Client: The target is Darcynin 1, from Actinomycetes.

Target sequence: MRYGIVLTCTVTPRWLALSREERDAMRAAHLDPVFAAYADRVRARFFDAEAFNGRFSDFAVLETDDLGAYYFLVEALRDTPLVSEGHFVLGEVFLGVEDGFQAYQRALAEGAGSR

Starting minibinder sequence: SDDERERRNLAVLKRALRRLKKSRRELKEAEENGASDEEIQRIRNEISGLLQLIFALMPASKSGEMARIYRESQQ

Modelled complex:
């Protein structure tokens, strides 16, 4: 079963006060390794969103068939200085099942349902 | 194997439930201490994400039924 996850986040004034070089170093040291460690199980795409709303600055779209890997990825992310020291604030999560209605219909056809 | 994935998912479910309990306590403390609306919302967002994950981590047969129940409840 394939899951899709939207995770929003907002960079803070503490992050924006860093120089470009400092932000690049923080990403390379703390952000990239977390996603790389789970890249074989969690596909991630990142989107800048600040031009389109005032609620969050960024979001990630994650795809995985392993929710355990997703859970540990998020725990690792929270443990980085990016999150624990308030450079990023993690926002809302929207979790979904790819083609969930089609999976339900297959279960009914295989005799799992009462119809 | 499916058995190993199921065992890992149950372990993660237990961890997520413990984290949920901690986050609910943090929310109560934040409210009692007059934390800002932004801080309270941050904790509520964390709780919401944990609940979605916990719901999805139920055993496969129950997860499919729980997904259907959730969709029907939104009508």
């Amino acid at each position: 079963m394939r899951y899709g996850i939207v995770l929003t986040c907002t960079v803070t004034p503490r992050w924006l006060a860093l120089s470009r070089e400092e932000r690049d170093a923080m990403r390379a040291a703390h952000l990239d390794p977390v996603f790389a460690a789970y890249a074989d199980r969690v596909r991630a795409r990142f989107f800048d969103a600040e031009a389109f709303n005032g609620r969050f600055s960024d979001f990630a779209v994650l795809e995985t068939d392993d929710l355990g890997a997703y859970y540990f990825l998020v725990e690792a992310l929270r443990d980085t200085p990016l999150v624990s020291e308030g450079h990023f604030v993690l926002g809302e999560v929207f979790l979904g099942v790819e083609d969930g209605f089609q999976a339900y219909q297959r279960a009914l056809a295989e005799g799992a349902g009462s119809r | 194997s499916d058995d190993e994935r199921e065992r890992r998912n149950l372990a993660v479910l237990k961890r997520a439930l413990r984290r949920l309990k901690k986050s609910r306590r943090e929310l109560k403390e934040a409210e009692e201490n007059g934390a800002s609306d932004e801080e309270i919302q941050r904790i509520r967002n964390e709780i919401s994400g944990l609940l979605q994950l916990i719901f999805a981590l139920m055993p496969a047969s129950k997860s499919g039924e729980m997904a259907r129940i959730y969709r029907e409840s939104q009508q």

All structures and binding changes discussed here are computational predictions, not experimental observations.

What do the binder mutations E46D and L57Y do together?

Consultant: This mutant comes out far behind the starting design in the prediction. Both positions lie in helix 2, where E46 rests against target R78 and L57 against target L67. The mutant cannot be placed reliably on the target. The shorter acid may lose reach, or the tyrosine may crowd L67, but the effects cannot be separated. The starting design remains the parent sequence.

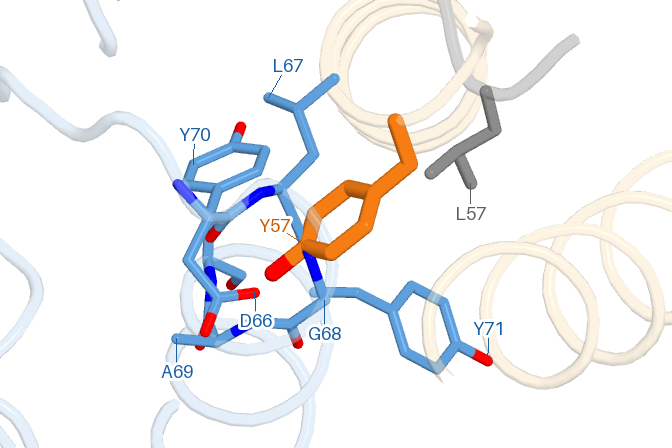
L57Y overlaid on the earlier pose near target L67 and Y70, with the old side chain gray, the new one orange and target residues blue. Dashes in these pictures mark polar contacts in a single prediction; the description keeps to bonds found in a majority of the models.

Client: What about R8E with M58I?

Consultant: The pair comes out ahead in the prediction and becomes the parent sequence. Neither R8 in helix 1 nor M58 in helix 2 has a steady target contact. I58 has none either, and E8 sits near the similarly charged target D66. Elsewhere, binder R5 gains contact with target D66, and binder A56 with target L67. The benefit may be indirect, since the mutated residues' own contacts don't explain it.

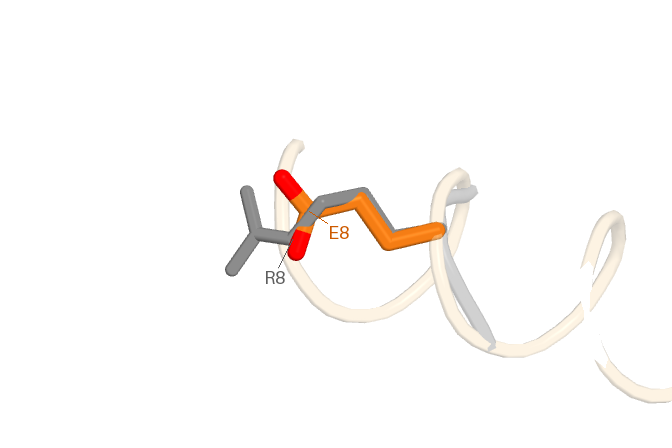
R8E, with no target residue near enough to be drawn.

Client: How does V12Y fare?

Consultant: It falls far behind the parent sequence in the prediction. V12, in helix 1, nestles against target G68, Y71 and F72, whereas the tyrosine mutant has no dependable binding arrangement. The space beside those aromatic rings probably suits a compact hydrophobic side chain.

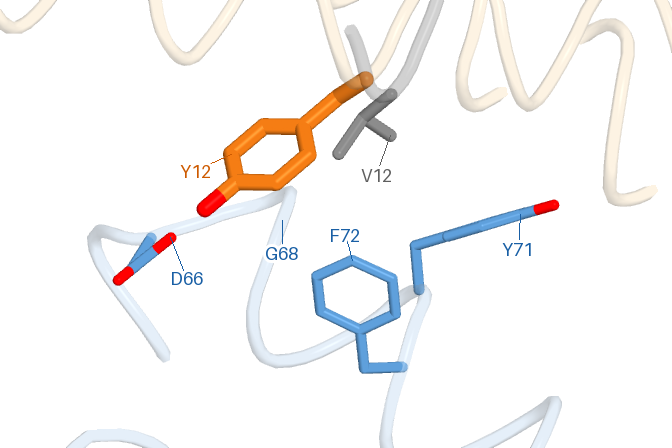
V12Y beside target G68, Y71 and F72.

Client: And R15V with Q52F?

Consultant: The prediction puts this mutant far behind. In the parent sequence, R15 in helix 1 lies against target Y71 and F72, while Q52 in helix 2 hydrogen-bonds to the backbone of target V93 and L95. The mutant's placement is uncertain. Phenylalanine cannot make those bonds and valine has less reach than arginine, so either could contribute.

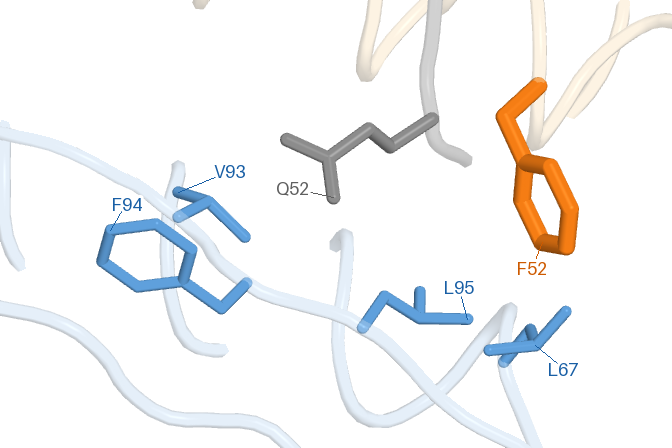
Q52F near target L67, V93, F94 and L95.

Client: What does Q52M do alone?

Consultant: It also comes out far behind. Methionine keeps contact with target V93 and touches F94 instead of L95, but both backbone hydrogen bonds disappear. A new salt bridge between binder E46 and target R78 doesn't compensate. This suggests that the target strand needs a polar partner for its backbone, which glutamine's amide supplies.

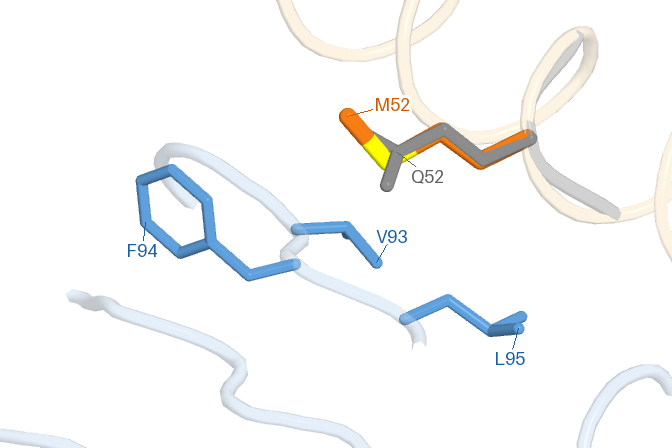
Q52M alongside target V93, F94 and L95.

Client: What happens with R15H and I69L?

Consultant: They come out about level in the prediction, so the parent sequence stays. H15 gives up arginine's contact with target F72, but still touches Y71 and adds a hydrogen bond to it. Binder A16 and L53 gain contacts with target Y71 and Y70, respectively. Position 69, in helix 3, has no steady contact before or after. Arginine thus appears replaceable at position 15.

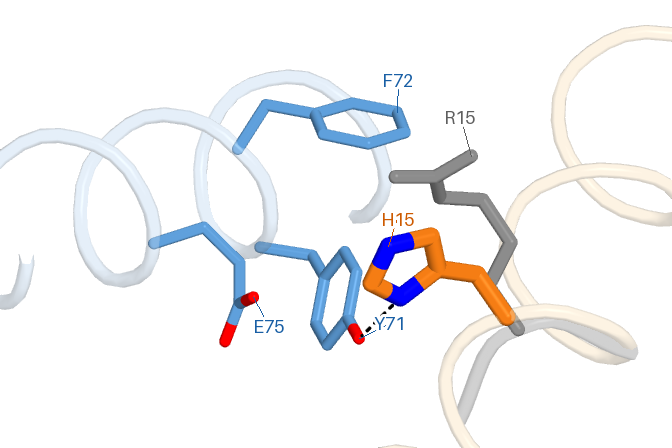
R15H near target Y71, F72 and E75.

Client: How about L53Y?

Consultant: That mutant lands far behind in the prediction. L53, in helix 2, fits against target L67 and Y71, and with tyrosine no convincing complex emerges. A larger, rigid ring with a polar tip probably fits this hydrophobic patch poorly.

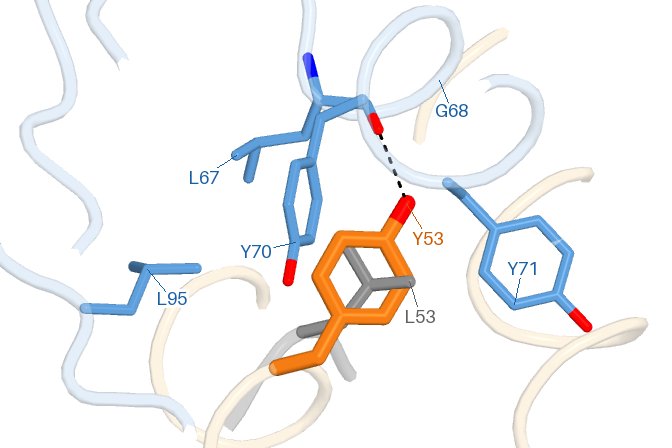
L53Y among target L67, Y70, Y71 and L95.

Client: And N45T?

Consultant: It comes out behind. Threonine at this helix 2 position touches target G91 and E92, just as asparagine does, but binder Q52 loses its close packing with target L95. The branched side chain may shift how the helix lies along the strand.

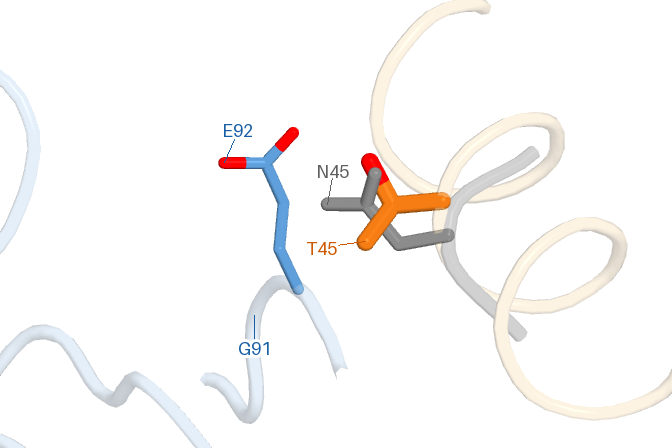
N45T beside target G91 and E92.

Client: What do E38A and A60E do?

Consultant: This mutant moves ahead in the prediction, and both helix 2 mutations join the parent sequence. Position 38 has no steady target contact in either form. A60 only grazes target Y3, while the longer glutamate lies against it and forms a hydrogen bond. Binder E46 also gains a salt bridge with target R78. The Y3 bond is a plausible cause, although A60E is not tested alone.

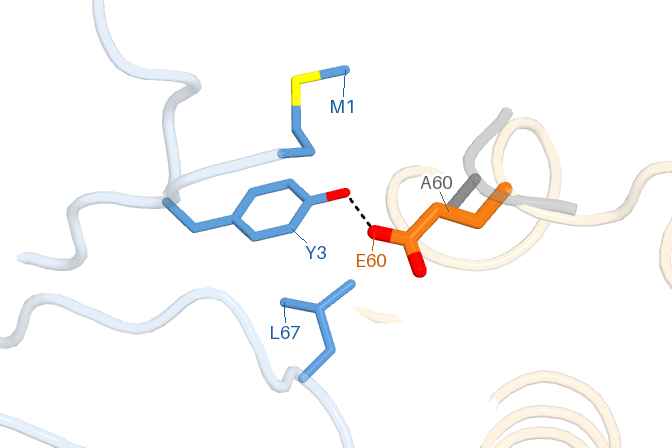
A60E near target M1, Y3 and L67.

Client: What is the effect of R5L?

Consultant: The prediction places it behind the new parent sequence. R5, in helix 1, hydrogen-bonds to the backbone of target D65 and lies against D66, forming a salt bridge. Leucine keeps none of these contacts. This acidic loop seems to favor a long, positively charged hydrogen-bond donor.

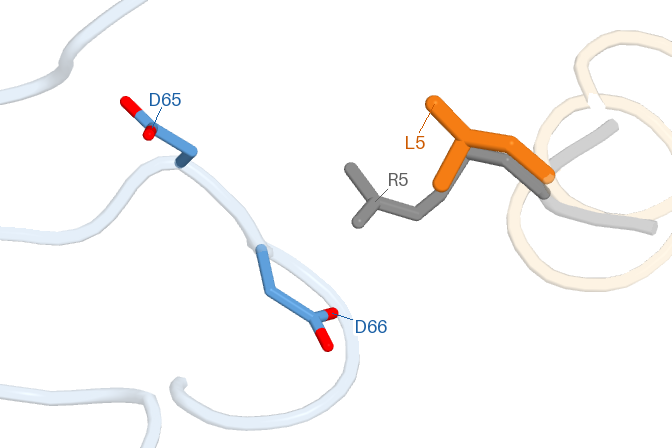
R5L near target D65 and D66.

Client: And A56E?

Consultant: It comes out far behind. A56, in helix 2, sits against target L95, and the glutamate mutant has no reliable fit to the target. A larger, charged group is probably hard to accommodate in this close, nonpolar spot.

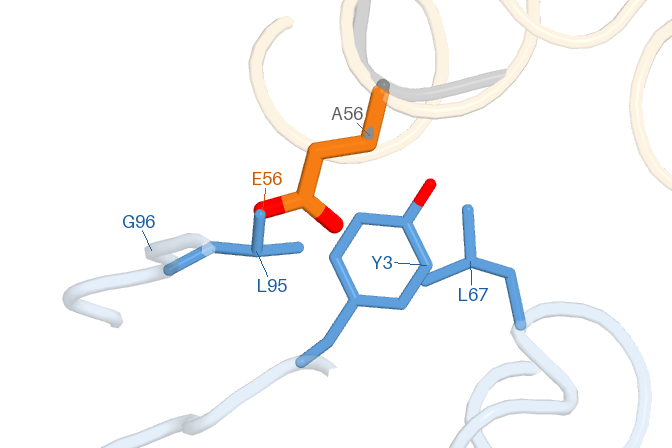
A56E overlaid on the earlier pose, near target Y3, L67 and L95.

Client: How does P59L compare?

Consultant: It comes out ahead in the prediction and becomes the parent sequence. Proline at this helix 2 position has no steady target contact, whereas leucine reaches target M1. Binder A56 gains contact with target Y3, and binder E8 no longer sits near the like charge of target D66. The added hydrophobic contact may help, as may replacing a proline, which tends to disrupt helices.

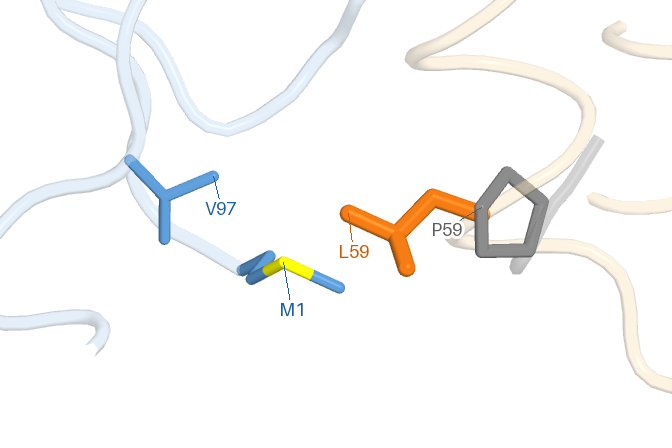
P59L near target M1 and V97.

Client: What about G49Y with L57G?

Consultant: The pair falls far behind in the prediction. In helix 2 of the parent sequence, G49 just brushes target V93 and L57 meets target L67. The mutant has no trustworthy placement. Tyrosine may be too bulky at 49, while glycine at 57 removes a hydrophobic side chain and may loosen the helix.

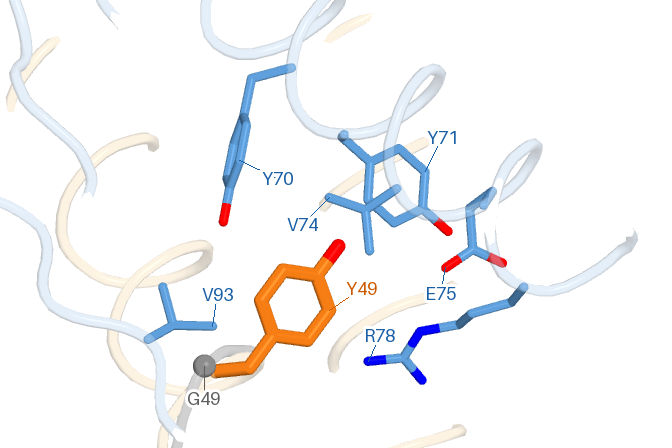
G49Y among target Y71, V74, R78 and V93.

Client: And R5A with G49M?

Consultant: This one comes out behind. M49 makes contact with target V74 and V93, but A5 loses arginine's bonds to target D65 and D66. Binder Q52 also loses its packing against target V93, and binder A56 against target L95. Losing R5 could be enough, judging by R5L, so methionine's own effect remains unclear.

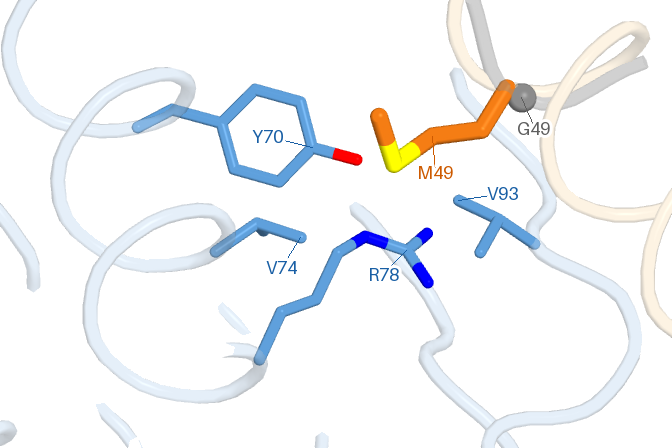
G49M near target Y70, V74, R78 and V93.

Client: What happens with R15I and A16K?

Consultant: The prediction leaves them far behind. In helix 1, R15 lies against target Y71 and F72, and A16 lightly touches Y71. With both replaced, the binder's position is unresolved. Lysine may crowd Y71, or isoleucine may fit the rings poorly.

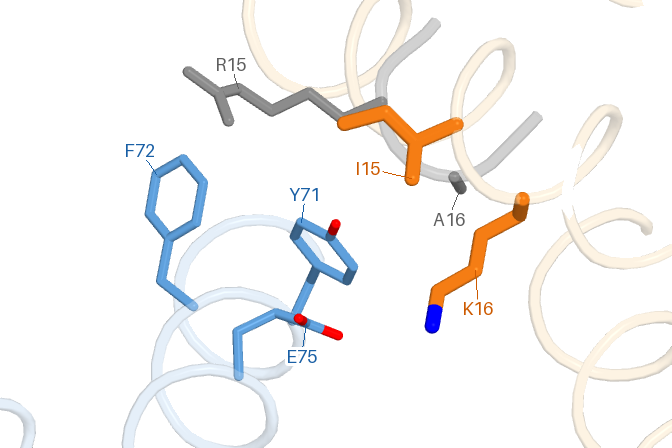
R15I and A16K beside target Y71, F72 and E75.

Client: And A16K with L59R?

Consultant: That mutant also comes out far behind. It replaces the small residue beside target Y71 and the leucine touching target M1 with long, positive side chains, and no credible binding arrangement remains. A16K is suspect because both mutants containing it fare badly, but neither isolates it.

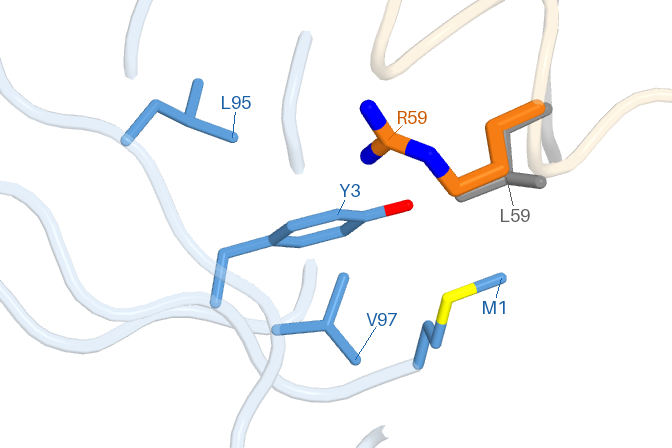
L59R overlaid on the earlier pose, near target M1, Y3, L95 and V97.

Client: What does the charge swap R42E with E46R do?

Consultant: It comes out roughly even in the prediction, and the parent sequence is kept. Before the swap in helix 2, R42 touches target V89 and E46 forms a salt bridge with target R78. Afterward, E42 takes over that bridge, R46 lies against R78 despite their like charges, and binder R19 is no longer close to R78. An acidic partner for R78 can apparently sit at either position.

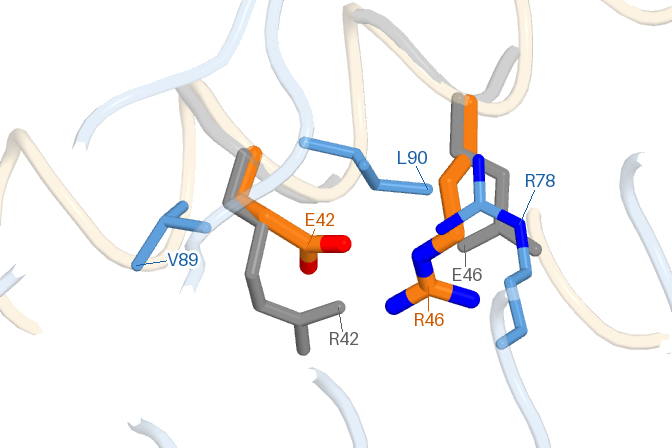
R42E and E46R near target R78, V89 and L90.

Client: How do V12Y and L57M fare together?

Consultant: They come out far behind. Y12 touches target G68 and F72 but loses valine's contact with Y71, and M57 only skims target L67, where leucine sits snugly. Binder R5 also loses its hold on target D65 and D66. Tyrosine may displace helix 1, consistent with the result for V12Y alone, though L57M could contribute.

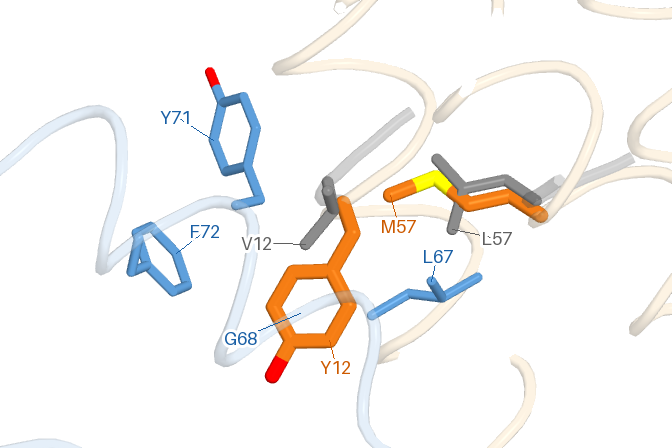
V12Y and L57M near target L67, G68, Y71 and F72.

Client: And R15P?

Consultant: It ends up behind in the prediction. Proline keeps arginine's contact with target Y71 but loses F72. Histidine also loses F72 in a mutant that stays level, so the difference may be that proline offers no hydrogen bond to Y71 and strains helix 1.

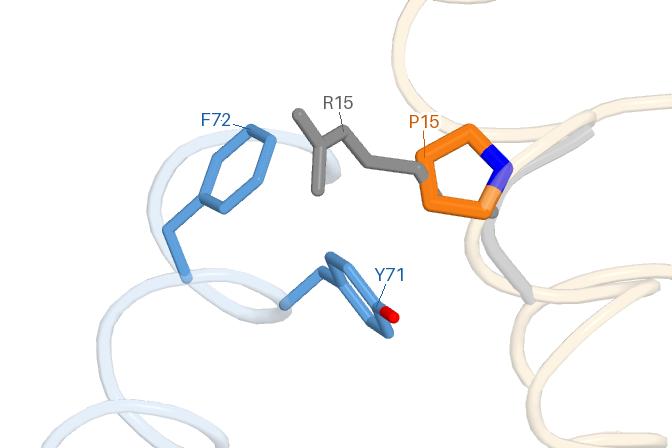
R15P beside target Y71 and F72.

Client: Which design is best overall?

Consultant: The parent sequence carrying R8E, E38A, M58I, P59L and A60E, which comes out far ahead of the starting design in the prediction and has a confidently modelled interface.

Final sequence: SDDERERENLAVLKRALRRLKKSRRELKEAEENGASDAEIQRIRNEISGLLQLIFALILESKSGEMARIYRESQQ

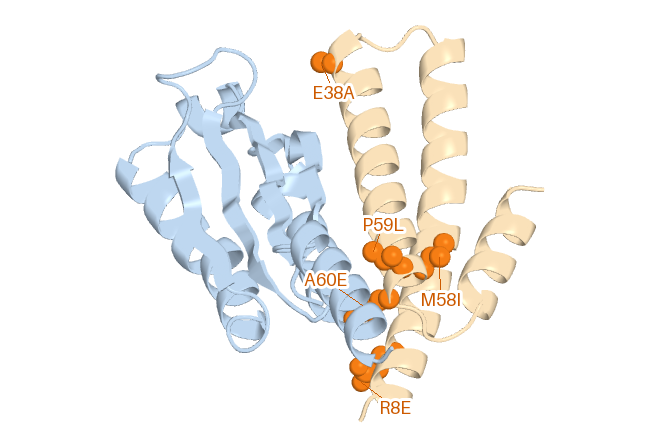
The whole final complex, with the target pale blue, the binder pale orange and side chains that differ from the start as orange spheres.

Client: What does this target want from a binder?

Consultant: The predictions favor closely fitting hydrophobic side chains against target L67, G68, Y71 and F72, supplied by binder V12, L53 and L57, with a small A56 beside target Y3, L67 and L95. They also favor two polar anchors: binder Q52 bonding to the backbone of target V93 and L95, and binder R5 engaging target D65 and D66.

Around these, the favored design has a hydrophobic L59 at target M1, a hydrogen-bonding E60 at target Y3, and asparagine rather than threonine at binder position 45. There is some latitude for arginine or histidine at 15, and for an acid at either 42 or 46 facing target R78.

The predictions argue against tyrosine at binder positions 12 and 53, glutamate at 56, proline at 15, and nonpolar replacements for R5 or Q52. Lysine at 16, tyrosine at 49 and replacements for L57 also look risky, though that evidence comes only from paired mutations.